Scientist: The target is a HIT family protein from Bdellovibrionota: MNCPLCERSKNTAEGKYPFLIHEFKNSYLYLGEHQYYQGYCVLVTKDHYREMTDVPSPKREELFQEMMRAHEVIQKVFQPKKMNMCSLGNVVDHVHWHFFPRYESDPNFKNPPWLQMQHFDSAKVSPEKRDELIEILKNAFSSK

The starting binder is a nanobody: EVQLVESGGGLVQAGGSLRLSCVASGIGPNLPGTAWYRQPPGNERDWVATIIFKLIRYADSVKGRFTVSRDNAKNTLYLQMNSLEPEDTATYYCWDHKRAIWGQGTLVTVSS

Here is the predicted structure of the unmutated complex.
Amino acid sequence: MNCPLCERSKNTAEGKYPFLIHEFKNSYLYLGEHQYYQGYCVLVTKDHYREMTDVPSPKREELFQEMMRAHEVIQKVFQPKKMNMCSLGNVVDHVHWHFFPRYESDPNFKNPPWLQMQHFDSAKVSPEKRDELIEILKNAFSSK
Amino acid sequence: EVQLVESGGGLVQAGGSLRLSCVASGIGPNLPGTAWYRQPPGNERDWVATIIFKLIRYADSVKGRFTVSRDNAKNTLYLQMNSLEPEDTATYYCWDHKRAIWGQGTLVTVSS
């Protein structure tokens, strides 16, 4: 009943959530609230689905294209050594993807990003850095 | 409107060094650019280096030889190029992710 990502989508539509990078047809791309891995983003489906296999065609295929476009744009801006893309949902079962740009200089680069999650709260992004990263990513969606 | 203007290109012998500069100027905030690209003769434009906040990234072909830096007081982005090779011959372009603008380019020619 109380889905925090449904609530975020409502707040986004009302201009009340300041992390929006790009609105796709079926999803919102957000800058992640922590930037321990610089460029961390989250793509969230506009509608609540528990699993991607619950999404009907042609929306399922459209969402795949939106996910791939987000991956491409984030990768082009931040030039990571590797992108880690995760779709989990054990806590919040609204379909979403995490995009973690990974850099060879990262502590524990060969480990999944979640093994460092104890550091995420201390890496909450300032409003100034948030707004600048969002501007950078918005412009990357507008350019070829 | 803001313009990015590159300088410091020229002819240099292999093994030599050059420092490129990219100055942001014009009406509005004069913030430095955030990346360098290069276009070798007859080829596509290739990414060279990026500097965004504390994140600094280099293409594998230049890592260890090139250093990107910025001076916010002078609104200038730099590219220090050491141990130059003939393969580094290209027009070098400054890019600013925040404003989505390119500079005009500066030609670097490395002779053997």

Where does it sit?

Colleague: Against target helices bearing Val77, Phe78 and the stretch from Lys129 to Asn139, and loops bearing Gln38, Gln79, Tyr103 and Glu104. Numbering is sequential along each chain, not an antibody scheme. All structures and outcomes here are computed, not measured.

Scientist: What does Arg57Lys do in the binder's CDR2?

Colleague: It ranks far worse than the starting design, our reference. Arg57 hydrogen-bonds to the target's Gln79 backbone, lies against Gln79 and Tyr103, and forms a salt bridge with Glu104. The mutant has no reliable pose, suggesting that charge alone cannot replace arginine's flat, hydrogen-bonding guanidinium group.

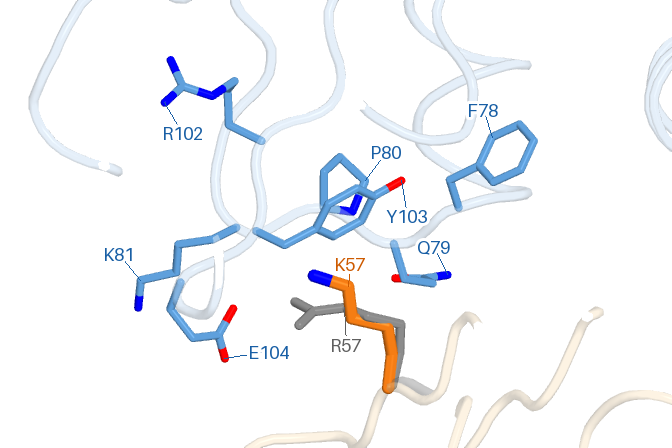
Arg57Lys overlaid on the reference pose, with the old side chain gray, the new one orange, and target residues including Gln79, Tyr103 and Glu104 blue. Here and below, any dashes link polar atoms that lie close in one sampled model; only those that persist from model to model count as bonds in the text.

Scientist: And Leu55Tyr, in the same loop?

Colleague: It underperforms badly in silico. Leu55 rests against the target's Phe78 and Tyr103, while the mutant cannot be placed with confidence. The ring may be too bulky there.

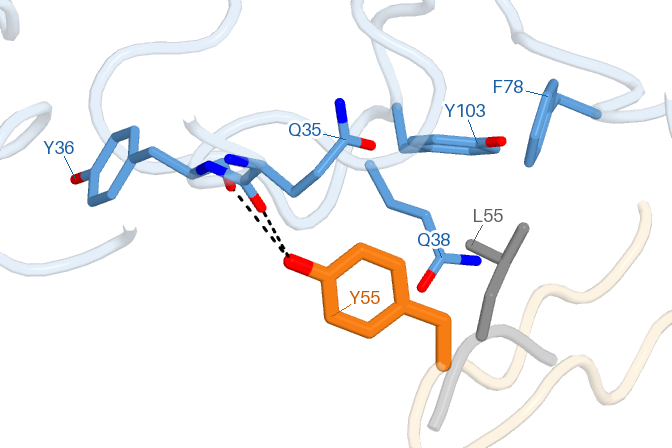
Leu55Tyr beside target Gln38, Phe78 and Tyr103.

Scientist: How about Phe53Leu, also in CDR2?

Colleague: It ranks about level, so Phe53 stays. Leucine keeps the contacts with target Lys129, Glu132 and Leu133 and adds Gln38, so aromaticity seems dispensable.

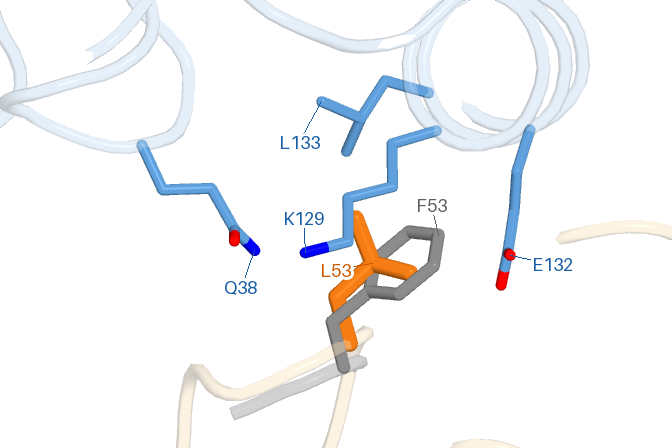
Phe53Leu with target Gln38, Lys129, Glu132 and Leu133.

Scientist: What about Leu55Met together with Ala100Asp in CDR3?

Colleague: The pair ranks far worse. In the reference, Leu55 meets target Phe78 and Tyr103, and Ala100 meets target Asn139; the mutant's placement is uncertain. Methionine's flexibility or aspartate's charge could be responsible.

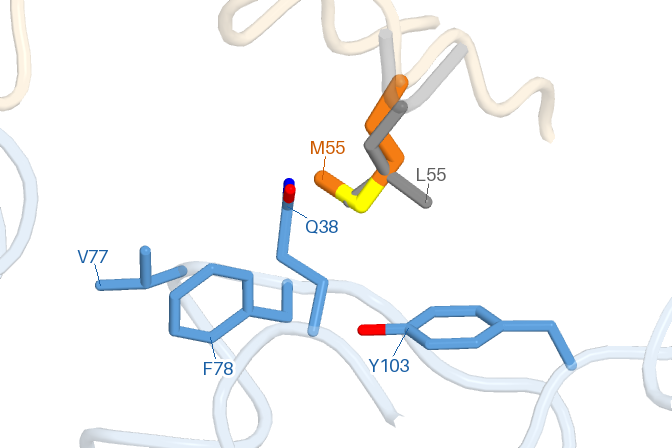
Leu55Met near target Gln38, Val77, Phe78 and Tyr103.

Scientist: And Lys98His with Ala100Val, both in CDR3?

Colleague: This mutant underperforms by a wide margin. No dependable pose emerges. Losing Lys98's salt bridge to target Glu132 may matter, or branched valine may crowd target Asn139, but the effects cannot be separated.

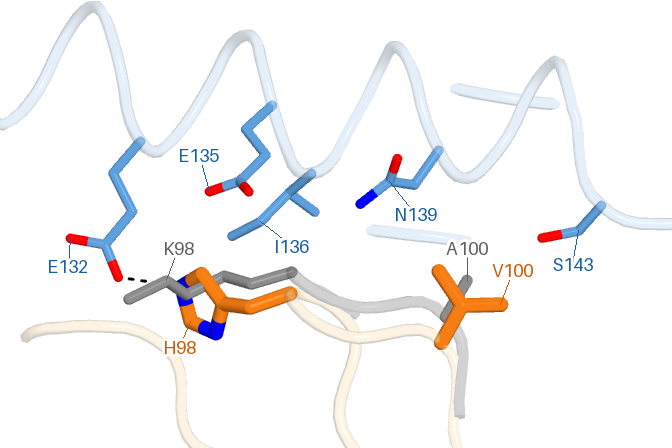
Lys98His and Ala100Val alongside target Glu132, Ile136 and Asn139.

Scientist: What happens with Lys54Glu in CDR2 plus His97Tyr in CDR3?

Colleague: The mutant outperforms the reference and replaces it. Lys54 has no stable partner, whereas Glu54 forms a salt bridge with target Lys129. Tyr97 keeps histidine's packing against target Val77 and Ile136 but loses the backbone hydrogen bond to Asn139. Binder Pro32 and Ile52 also gain contacts with target Glu132 and Phe78, respectively. The charge pairing plausibly helps, though neither mutation is tested alone.

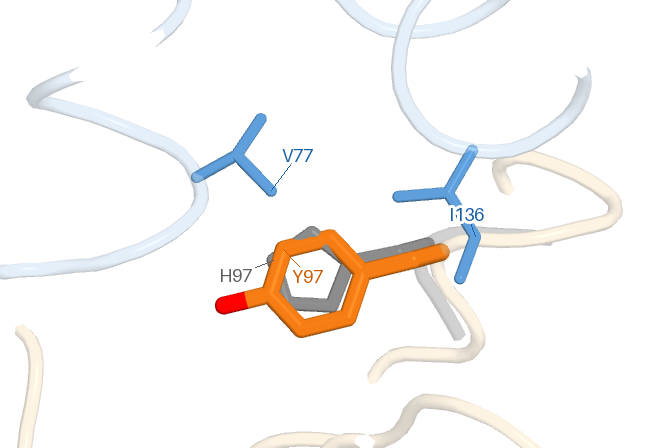
His97Tyr with target Val77 and Ile136.

Scientist: From there, how does Lys98Tyr fare?

Colleague: About the same, so Lys98 remains. Tyrosine gives up the salt bridge to target Glu132 and adds packing against Ile136. Binder Asn30 gains a hydrogen bond to Glu132, and the Tyr97 backbone regains its bond to target Asn139. The gains and the loss may cancel.

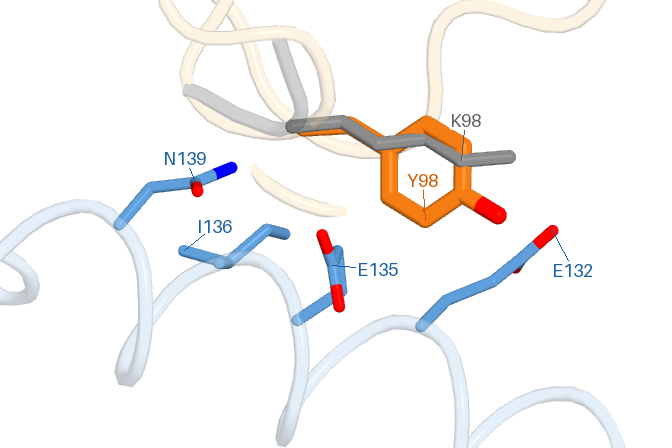
Lys98Tyr beside target Glu132, Glu135, Ile136 and Asn139.

Scientist: And Thr50Gln in CDR2?

Colleague: It ranks better and becomes the reference. Threonine only grazes target Val77 and Gln79. The longer glutamine hydrogen-bonds to the Val77 backbone and lies against Gln79, so reach probably explains the gain. Meanwhile, binder Leu55 trades target Phe78 for Gln38.

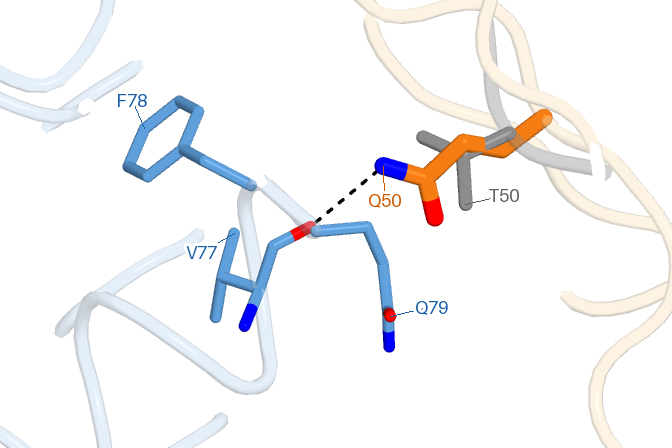
Thr50Gln with target Val77, Phe78 and Gln79.

Scientist: What of Arg99His in CDR3?

Colleague: The ranking hardly moves, and Arg99 is retained. Either residue merely brushes target Asn139, which suggests a peripheral position.

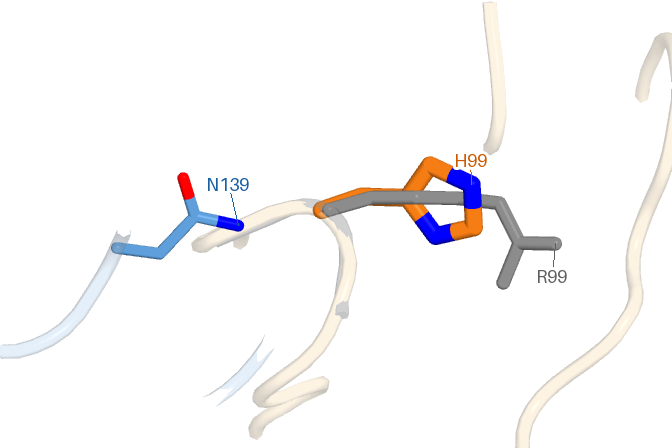
Arg99His near target Asn139.

Scientist: How does Tyr97Trp compare?

Colleague: It ranks worse. Tyr97 now rests on target Ile136; tryptophan also reaches Lys76, Val77 and Ala140 and makes a backbone hydrogen bond to Asn139. These added contacts do not explain the decline.

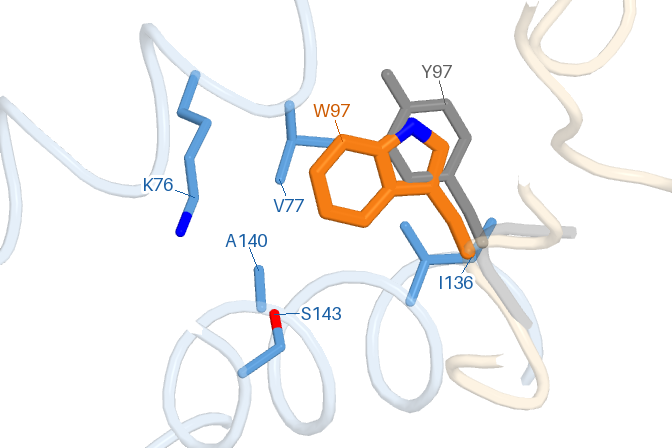
Tyr97Trp among target Lys76, Val77, Ile136 and Ala140.

Scientist: And Ile52Ser in CDR2?

Colleague: It underperforms sharply. Ile52 nestles against target Val77 and Phe78, and its backbone hydrogen-bonds to Gln38. With small, polar serine there is no trustworthy pose, probably because that hydrophobic packing is gone.

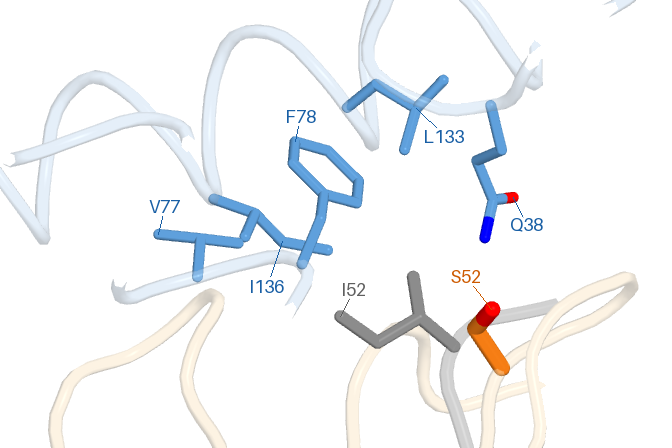
Ile52Ser overlaid on the reference pose, with target Gln38, Val77 and Phe78.

Scientist: What about Ile52Arg combined with Lys98Gln?

Colleague: That ranks far worse too. The binder has no convincing placement. Arginine would bring charge to the target's nonpolar Val77 and Phe78, and glutamine cannot form the salt bridge to Glu132; either could hurt.

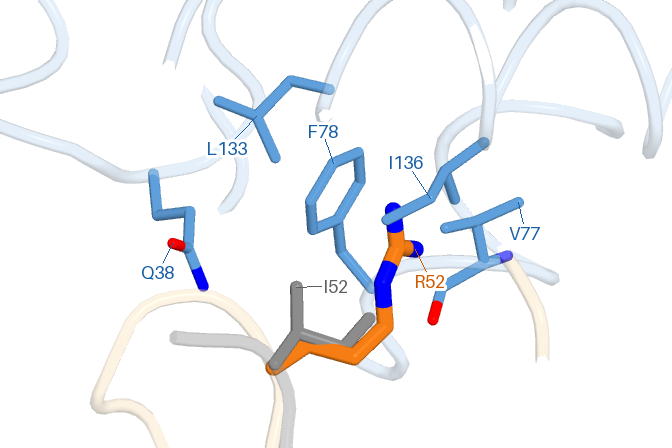
Ile52Arg overlaid on the reference pose, near target Val77, Phe78 and Leu133.

Scientist: What does Lys98Tyr do now that the binder carries Gln50?

Colleague: Here it outperforms the reference and is carried forward. Tyrosine exchanges the salt bridge for packing along target Glu132, Glu135 and Ile136. It keeps the backbone hydrogen bond to Asn139, and binder Tyr97 gains one too. A ring may suit this helix face, but its contacts match those in the earlier tie, so they leave the different outcome unexplained.

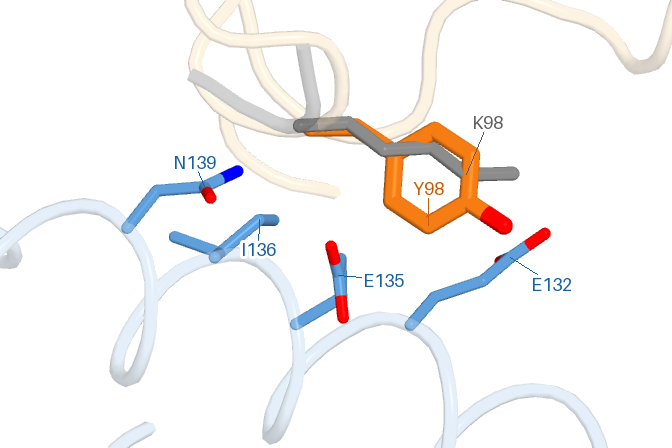
Lys98Tyr in the Gln50 binder, with target Glu132, Glu135, Ile136 and Asn139.

Scientist: And Pro32Ile in CDR1 together with Arg99His?

Colleague: They roughly tie with the reference, and neither is kept. Isoleucine touches target Glu132 as proline does, and histidine, like arginine, only skims target Asn139.

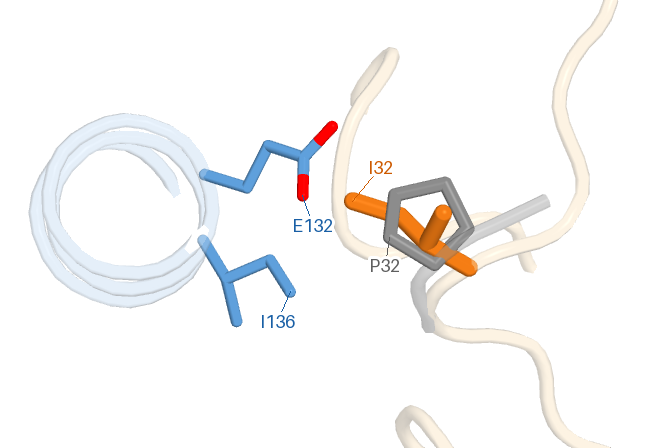
Pro32Ile beside target Glu132 and Ile136.

Scientist: How about Gly33Tyr, next door?

Colleague: It ranks much worse. Glycine scarcely reaches target Ile136, while tyrosine presses against Ile136 and Glu132 and hydrogen-bonds to the latter. However, binder Pro32 and Phe53 lose contact with Glu132, and Glu54 loses its salt bridge to target Lys129. The added bulk seems to displace its neighbors.

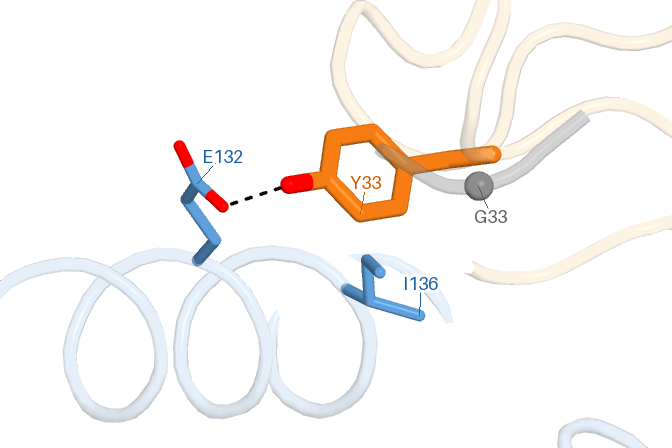
Gly33Tyr with target Glu132 and Ile136.

Scientist: And Pro32Ile by itself?

Colleague: It performs on a par with the reference, so Pro32 stays. Both residues lie against target Glu132, and proline's rigidity appears unnecessary.

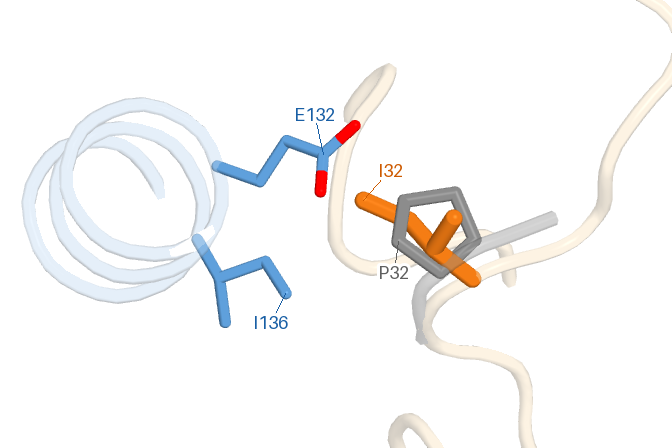
The single mutation Pro32Ile, near target Glu132 and Ile136.

Scientist: What does Arg57Met do?

Colleague: It underperforms. Methionine keeps contact with target Tyr103 but loses the Gln79 backbone hydrogen bond, the packing against Gln79 and Pro80, and the Glu104 salt bridge. Together with the lysine result, this suggests the site favors arginine's combination of charge, reach and hydrogen bonding.

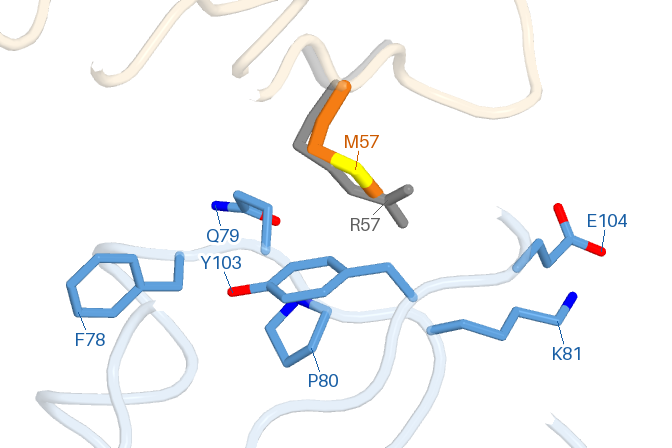
Arg57Met with target Gln79, Pro80, Tyr103 and Glu104.

Scientist: Which design ranks best overall?

Colleague: The one carrying Thr50Gln, Lys54Glu, His97Tyr and Lys98Tyr. It ranks far better than the start, with a confidently predicted interface: EVQLVESGGGLVQAGGSLRLSCVASGIGPNLPGTAWYRQPPGNERDWVAQIIFELIRYADSVKGRFTVSRDNAKNTLYLQMNSLEPEDTATYYCWDYYRAIWGQGTLVTVSS

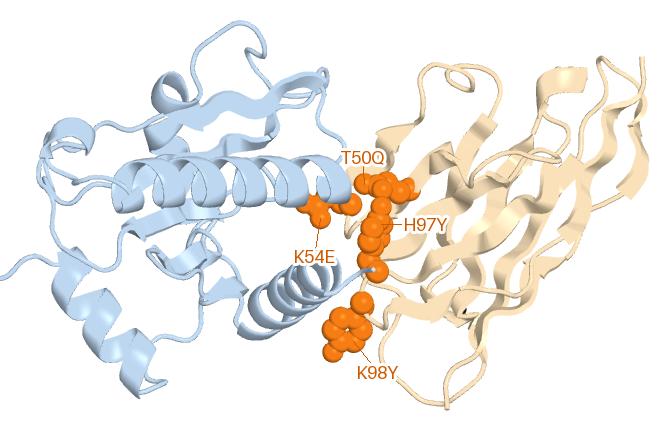
The final complex, with the target pale blue, the binder pale orange, and side chains that differ from the start as orange spheres.

Scientist: So what does this target want from a binder?

Colleague: In CDR2, the predictions favor hydrophobic Ile52 against target Val77 and Phe78, Arg57 spanning target Gln79 and Glu104, and Gln50 reaching the target's Val77 backbone. They favor leucine at binder position 55, while 53 accepts phenylalanine or leucine. Along the target helix, they favor binder Glu54 opposite Lys129 and Tyr97 against Ile136, supported only as a pair, plus Tyr98 once Gln50 is present. Binder positions 32 and 99 tolerate the substitutions tried.

The predictions argue against serine at 52, lysine or methionine at 57, tyrosine at 33 or 55, and tryptophan at 97. Met55, Arg52, His98, Gln98 and replacements for Ala100 fare poorly in double mutants, so their individual effects are unknown. Avoid adding bulk merely for extra contacts: a larger side chain can touch more of this target and still rank worse.